Editing a nanobody against an FCD domain-containing protein

The target, an FCD domain-containing protein from Lachnospiraceae, or possibly one domain of it: MKYCKKAALKVECIASKEDFDFFGITLEDVLDRTEAGTYFLKKAKELCAMTQKVTWTNIAYTLNITMLPDGNVSFEFSECIEDYIASLRHSVVMADEQTKGPLEEFIQALEEADEDGARRLVAHFEQNIKKNS

The starting binder, a nanobody: QLQLVESGGGLVQAGGSLRLSCTASGSAYGIGWFRQGPGKEREFVAYIRVRKGKIYYADSVKGRFTISRDNAKNTLYLQMNSLKSEDTAVYYCAAVLYLRGYFVKVWGKGTRVTVSS

Backbone model:
Amino acid sequence: MKYCKKAALKVECIASKEDFDFFGITLEDVLDRTEAGTYFLKKAKELCAMTQKVTWTNIAYTLNITMLPDGNVSFEFSECIEDYIASLRHSVVMADEQTKGPLEEFIQALEEADEDGARRLVAHFEQNIKKNS
Amino acid sequence: QLQLVESGGGLVQAGGSLRLSCTASGSAYGIGWFRQGPGKEREFVAYIRVRKGKIYYADSVKGRFTISRDNAKNTLYLQMNSLKSEDTAVYYCAAVLYLRGYFVKVWGKGTRVTVSS
Repeated sequence: MKYCKKAALKVECIASKEDFDFFGITLEDVLDRTEAGTYFLKKAKELCAMTQKVTWTNIAYTLNITMLPDGNVSFEFSECIEDYIASLRHSVVMADEQTKGPLEEFIQALEEADEDGARRLVAHFEQNIKKNS
Repeated sequence: QLQLVESGGGLVQAGGSLRLSCTASGSAYGIGWFRQGPGKEREFVAYIRVRKGKIYYADSVKGRFTISRDNAKNTLYLQMNSLKSEDTAVYYCAAVLYLRGYFVKVWGKGTRVTVSS
């Protein structure tokens, strides 16, 4: 697999058809959340950390999977606040009216905070989601 | 093998119509269309919550674009009417998955739509 560090907490992993064959999985395994697909994502994120000297914080996680024109697949693992905010903004557009306001306020708080403050806000927010699910 | 395959893009005159399709298999929280114009970031176009069936549109396309889904064929459609030059973009089919406490976006390779004056 090919790795490219994009930022301190952001790594792109590009998997070829040969890489999928080597791991004995398909993209469908990943999309359908099979045990093999889930294990592959966990492993790929760990390999990104090892090869690119990244220490994951395990908060503010976003994953973008892109099917490339050449048949390769891009897995972009990110724990950057900027990417987390972008993901929340996409969610705001799709949110019910009752959810939009609180999400917009949360996004504003993240944008106004410094890096450490934003990370604390995200950690608290994610902990509350775990308690309530 | 490929699960998010867009088709139906092309060149069309302003005021014309196109229908995009996307074959999407597997379970998803929602599925929809995003687009990326020249020099711009990807922007939301239309989205459907799979389980609830609720449909969402960007303000710029309301009344002109219609999203629909054929569950038997696992196919998502975007009917684009009254096309304008500002609709020129690469259109991406996107699926949103929920994976153990986080959401994942899965993007297709895109299909190009060019609207000429």

Residues are numbered sequentially along each chain, without an antibody scheme. The binder pairs its backbone with a target strand spanning Thr62 to Met67. It also meets the target around Leu31 and Arg33, and along a helix carrying His90, Val93 and Met94.

Every structure and effect on binding here is a model's presumably reasonable guess, not a measurement. Each design edits the best binder so far, called the parent. Edited residues belong to the binder, and the residues they touch belong to the target.

In the starting binder, Tyr56 rests on Met94 and hydrogen-bonds to its backbone, while Tyr102 lies against Tyr61. Are Tyr56 to Lys and Tyr102 to Lys together likely to harm predicted binding?

Result: Yes, they are predicted to be harmful. The model cannot place the binder reliably. Flexible, charged lysines may be poor substitutes for rings on these largely nonpolar partners, but this pair cannot apportion blame.

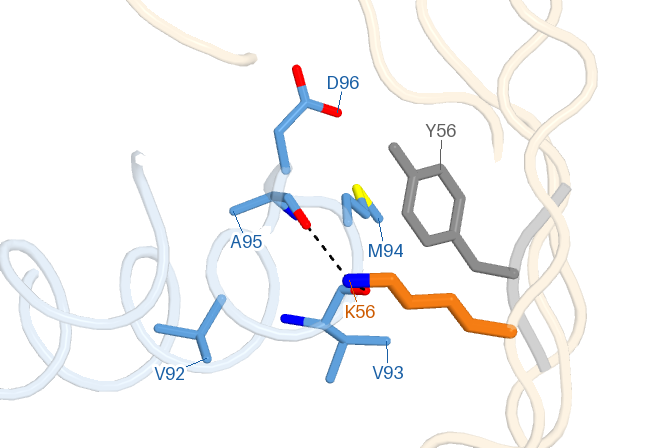
Tyr56 to Lys near target Val93 and Met94, with the old side chain gray, the new one orange and target residues blue. In every panel, a dashed line is a polar contact in that particular model; the text goes by what most predictions agree on, which may be fewer bonds.

Leu97 touches Leu31. Lys105 leans on His90, and its backbone bonds to Leu63 and Ile65. Is a design with Leu97 to Trp and Lys105 to Tyr worth pursuing?

Result: Yes, it is predicted to bind better, and it becomes the parent. Trp97 stays against Leu31 and adds a hydrogen bond to its backbone. Tyr105 keeps the strand pairing, meets Ser87 and hydrogen-bonds to His90, while binder Phe103 gains a backbone bond to Leu63. Both new rings combine packing surface with a polar group, so either could be helping.

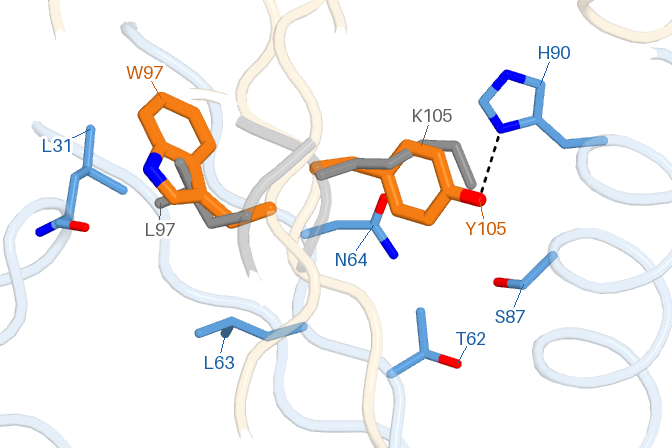
Leu97 to Trp and Lys105 to Tyr, with target Leu31, Leu63, Ser87 and His90.

Leu99 lies against Arg33, and Val104 against Leu63 and Ile65. Plainly, should we expect Leu99 to Asp with Val104 to Ile to help or harm?

Result: Neither, really, in the prediction, so the parent stays. Ile104 keeps only Leu63, and Asp99 merely grazes Arg33. Opposite charges placed near each other need not form a salt bridge.

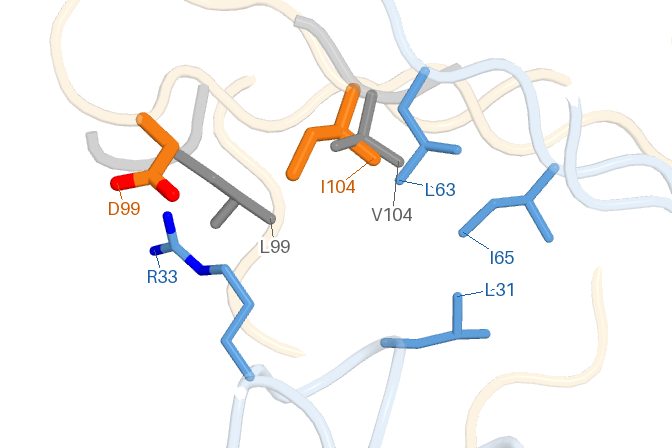
Leu99 to Asp and Val104 to Ile, with target Arg33, Leu63 and Ile65.

Trp97 packs and bonds with Leu31, and Val106 touches both Leu31 and Ile65. Would Trp97 to Phe with Val106 to Thr strengthen the modelled grip?

Result: No, the modelled grip weakens. Phe97 finds no stable partner, Thr106 only brushes Met67, and the binder shifts position. Phenylalanine lacks tryptophan's hydrogen-bond donor, and threonine brings a hydroxyl to a greasy patch. Either might explain the loss.

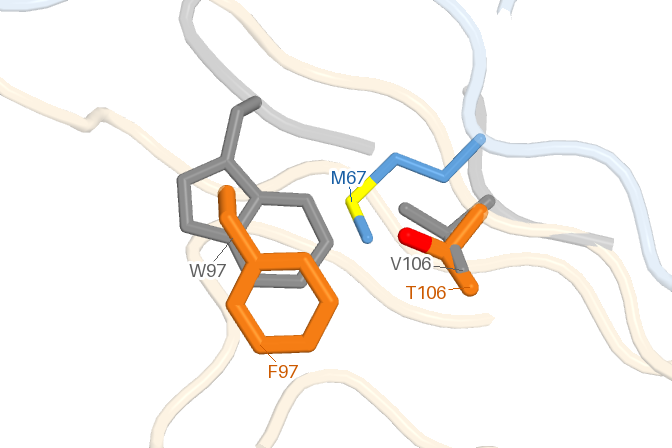
Trp97 to Phe and Val106 to Thr near target Met67, with the old binder overlaid on the new pose.

Gly30 has no lasting contact with the target. Is it true, as a colleague might think, that Gly30 to Ala is predicted to bind more poorly than the parent?

Result: No, it is predicted to bind more strongly, and Ala30 is carried forward. Its methyl group reaches Met94, as binder Tyr29 now does, and binder Tyr105 gains a hydrogen bond to the backbone of Ser87. Alanine probably fills a small gap and may also steady the loop.

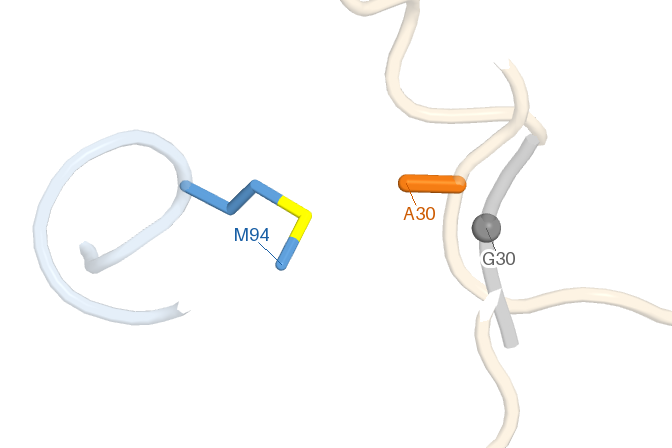
Gly30 to Ala beside target Met94.

In this parent, Tyr98 skims Ser91 and Met94, while Phe103 sits on Ser87 and Leu88. Are Tyr98 to Phe and Phe103 to Leu likely to be harmful?

Result: Yes, computed binding is far worse. Phe98 has no consistent contact, Leu103 only grazes Leu63, Ser87 and Ser91, and binder Ala30 leaves Met94. We cannot separate the missing hydroxyl at 98 from the new shape at 103.

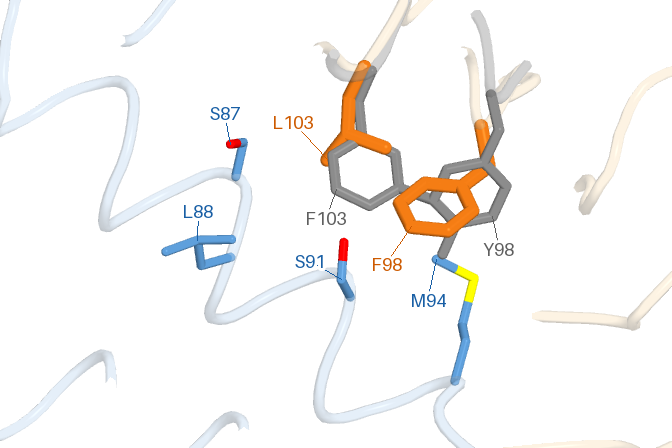
Tyr98 to Phe and Phe103 to Leu, with target Ser87, Leu88, Ser91 and Met94.

Lys52 scarcely reaches Asp96, whereas Tyr105 pairs with the target strand and engages Ser87 and His90. Is a design with Lys52 to Val and Tyr105 to Asp worth pursuing?

Result: No, it is predicted to bind far worse, with no dependable placement. The central position 105 is the likelier culprit, since aspartate is short and costly to bury, though neither edit is tested alone.

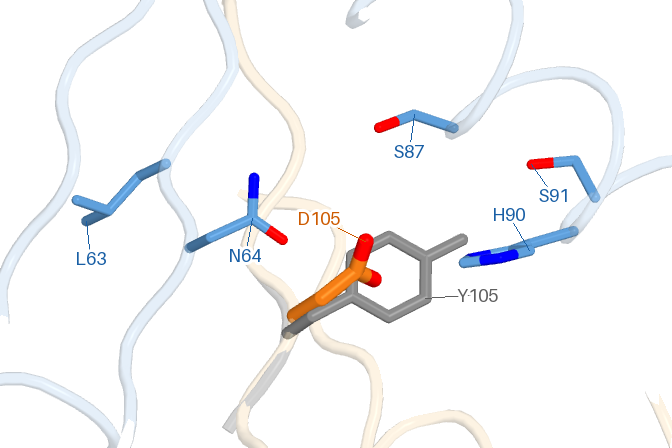
Tyr105 to Asp, with target Leu63, Asn64, Ser87 and His90.

Arg49 forms a salt bridge with Asp96 and bonds to the backbone of Met94, while Arg100 touches Ser133. Put plainly, do Arg49 to Leu and Arg100 to Asp help or harm predicted binding?

Result: They harm it, in the model. Leu49 simply rests on Met94, and binder Ala30 loses its contact there. Asp100 does form a salt bridge with Arg33, but apparently this does not repay what is lost.

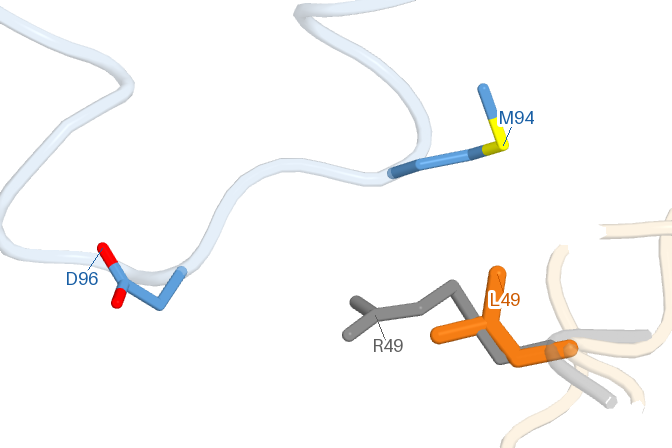
Arg49 to Leu, with target Met94 and Asp96.

Trp97 covers Leu31, and Tyr102 meets Tyr61. Would Trp97 to Ile with Tyr102 to Ile tighten the computed grip?

Result: No, the computed grip loosens. Both isoleucines keep those partners, but binder Ala30 loses Met94 and binder Tyr105 loses its bond to Ser87. Staying in touch may not be enough, as a branched chain offers less surface than a broad ring.

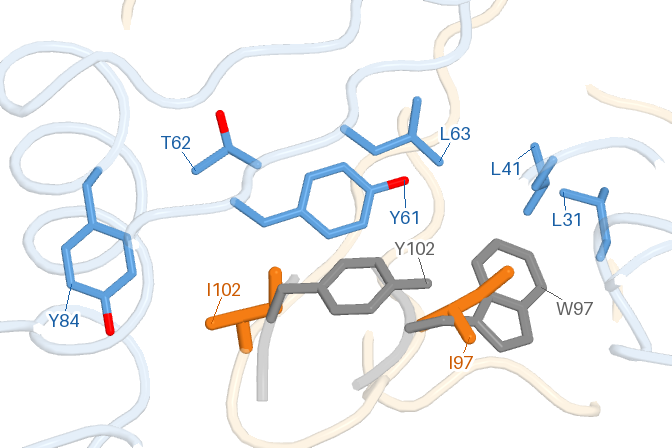
Trp97 to Ile and Tyr102 to Ile, with target Leu31, Tyr61 and nearby residues.

Return to Arg100, lying against Ser133. Would you agree with a colleague who expects Arg100 to Gly to bind more poorly?

Result: Yes, the prediction sides with the colleague. Gly100 gives up Ser133 and hardly meets Arg33. Lost side-chain contact, a floppier loop or both could be responsible.

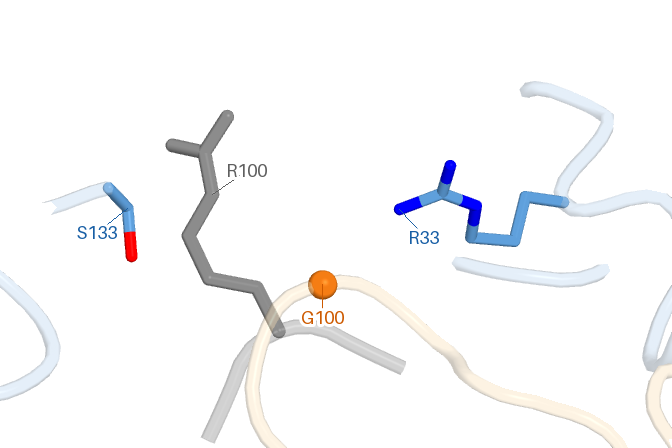
Arg100 to Gly, with target Arg33 and Ser133.

Ile55 makes no regular contact with the target. Is Ile55 to Thr likely to be harmful?

Result: No, it is predicted to be neutral, and the parent is kept. Thr55 also stays clear of the target, which probably explains the tolerance. Binder Gln1 picks up target Glu28 without evident benefit.

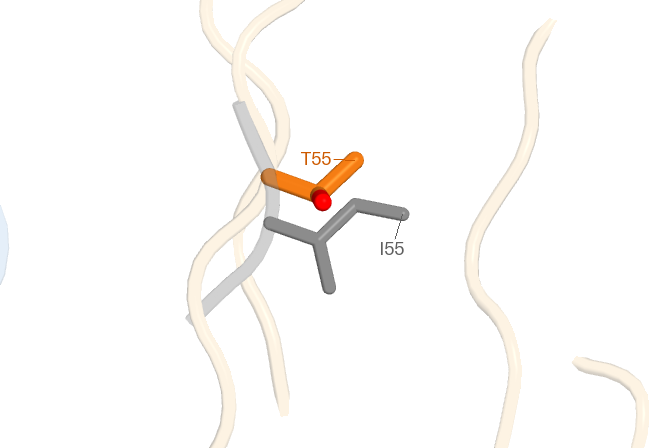
Ile55 to Thr, with no target residue close enough to draw.

Arg100 still touches Ser133, and Phe103 still lies on Ser87 and Leu88. Is Arg100 to Gln with Phe103 to Leu worth pursuing?

Result: No, modelled binding is much worse. Gln100 just brushes Arg33, and Leu103 again sits loosely by Leu63, Ser87 and Ser91. Binder Ala30 and Tyr105 also lose contacts with the helix. Leucine at 103 has now accompanied a large drop twice, which makes it suspect, although it never appears alone.

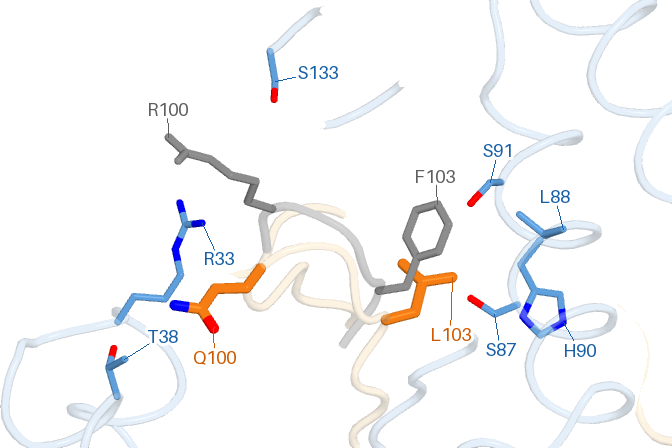
Arg100 to Gln and Phe103 to Leu, with target Arg33, Ser87, Leu88 and Ser133.

Val104 contacts Leu63 and Ile65, and Val106 contacts Leu31 and Ile65. In plain terms, should Val104 to Ile with Val106 to Phe help or harm?

Result: The pair harms predicted binding. Ile104 loses Ile65, while Phe106 spreads over Leu27, Leu31, Ile65 and Met67. Meanwhile binder Ala30 loses Met94, Lys109 loses Pro69, and Tyr105 loses its bond to Ser87. Since Ile104 appeared earlier in a neutral design, the likelier cause is the bulky ring disturbing the wider fit.

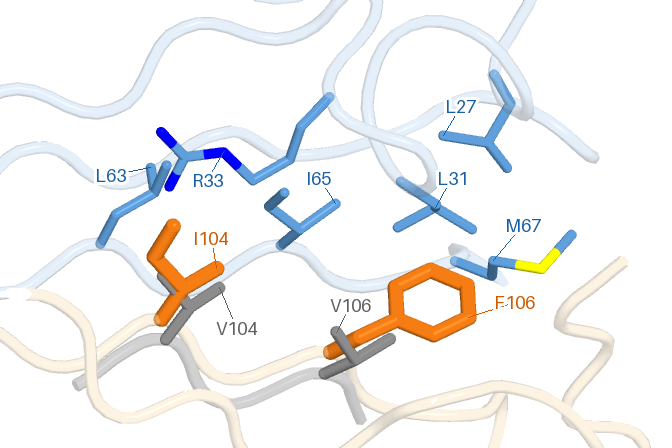
Val104 to Ile and Val106 to Phe, with target Leu27, Leu31, Leu63, Ile65 and Met67.

Tyr56 now rests on Val93 and Met94, and Phe103 on Ser87 and Leu88. Would Tyr56 to Trp with Phe103 to Val strengthen the predicted grip?

Result: Yes, predicted binding strengthens, and both edits enter the parent. Trp56 keeps the packing and adds a hydrogen bond to the backbone of Val93. Val103 leaves the helix and makes a backbone bond to Leu63. This design alone cannot say which edit matters.

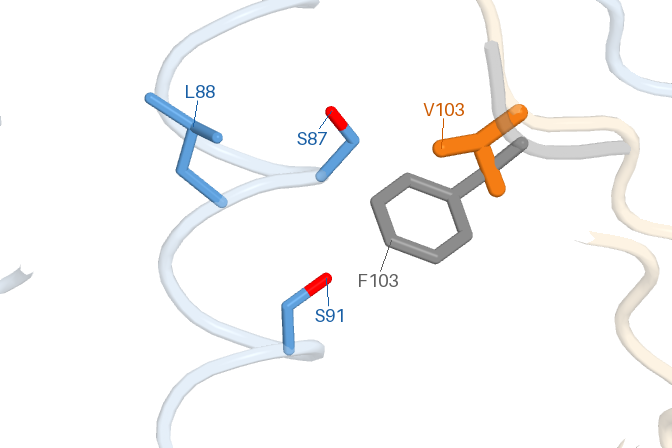
Phe103 to Val, with target Ser87, Leu88 and Ser91.

Val103 meets the target only through that bond to Leu63. Suppose a colleague expects Val103 to Phe, with Trp56 retained, to bind more poorly. What is your opinion?

Result: The model agrees that it does, so valine stays. Phe103 keeps the backbone bond and regains Ser87 and Leu88, so the contacts do not explain the decline. Valine's preference for strand conformations is a possible reason, and would also fit the poor showing of the leucine designs.

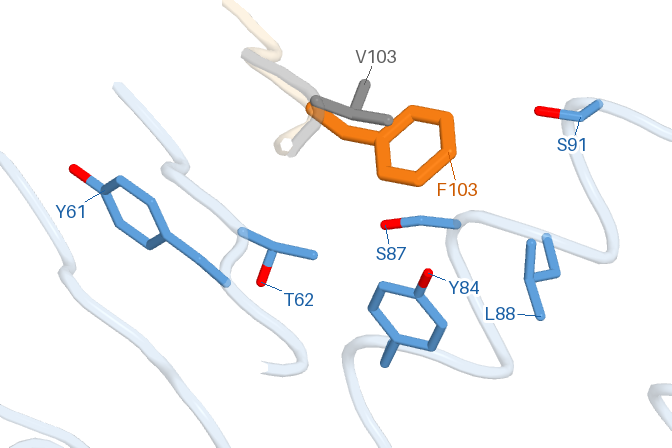
Val103 to Phe, with target Tyr61, Tyr84, Ser87 and Leu88.

Tyr47 presses against Met94. Is Tyr47 to Arg likely to be harmful?

Result: Yes, the predicted harm is large, and the model finds no convincing arrangement of the complex. Methionine packs well against aromatic rings, and a charged group probably disrupts that nonpolar setting.

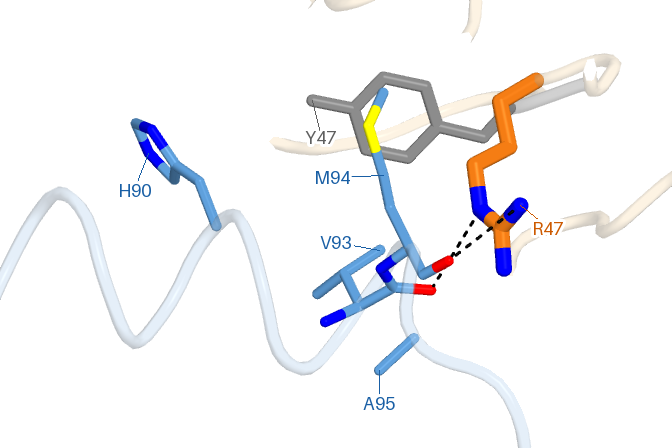
Tyr47 to Arg, with target His90, Val93 and Met94.

Tyr102 remains against Tyr61. Is Tyr102 to Lys, on its own, worth pursuing?

Result: No, it is computed to bind far worse, and its position on the target becomes uncertain. Along with the design containing isoleucine here, this suggests that target Tyr61 prefers an aromatic neighbor.

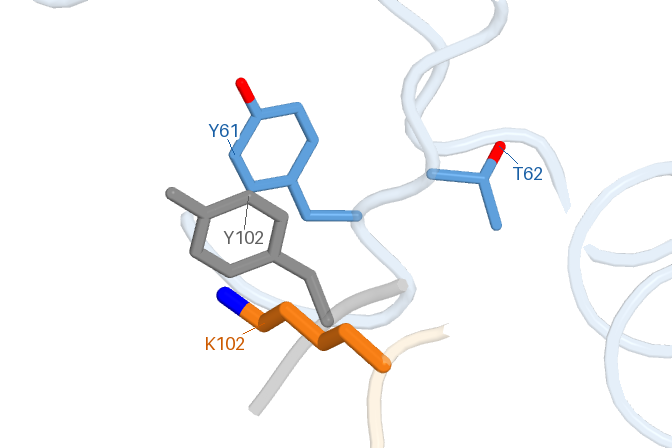
Tyr102 to Lys, with target Tyr61 and Thr62.

The best design overall carries Gly30 to Ala, Tyr56 to Trp, Leu97 to Trp, Phe103 to Val and Lys105 to Tyr. It is predicted to bind far better than the start, with moderate confidence in the modelled interface.

Its sequence: QLQLVESGGGLVQAGGSLRLSCTASGSAYAIGWFRQGPGKEREFVAYIRVRKGKIWYADSVKGRFTISRDNAKNTLYLQMNSLKSEDTAVYYCAAVWYLRGYVVYVWGKGTRVTVSS

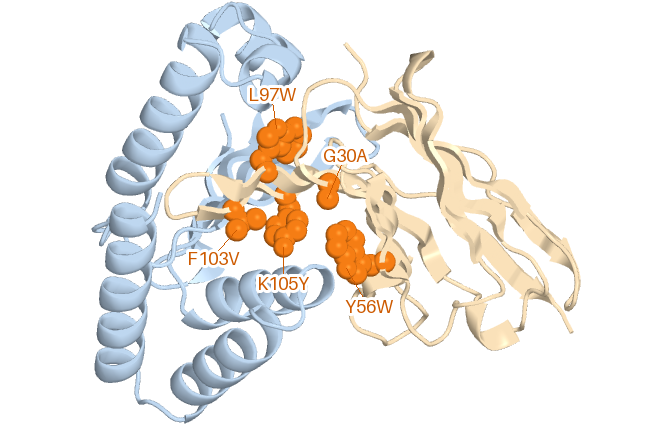
The whole final complex, with the target pale blue, the binder pale orange and side chains that differ from the start as orange spheres.

What, then, does this target want? The predictions favor a binder strand whose backbone, at 103, 105 and 107, pairs with target Leu63, Ile65 and Met67. Along it they favor compact valines at 103, 104 and 106, with isoleucine apparently tolerated at 104, and a tyrosine at 105 reaching target Ser87 and His90. Around target Val93 and Met94, they favor a small alanine at binder position 30 and aromatic rings at 47 and 56. They also favor binder Trp97 on Leu31, Tyr102 on Tyr61, and keeping Arg100 and perhaps Arg49 and Tyr98. The gains from Ala30 and Val103 rest on single edits, whereas Trp56, Trp97 and Tyr105 each arrived in a pair.

The predictions argue against charges replacing the binder's rings at 47, 102 and probably 105, and against glycine at 100. Less certainly, they disfavor leucine at 103 and polar or bulky residues at 106. Judge each edit by the whole interface, because a side chain can touch more of the target while predicted binding falls.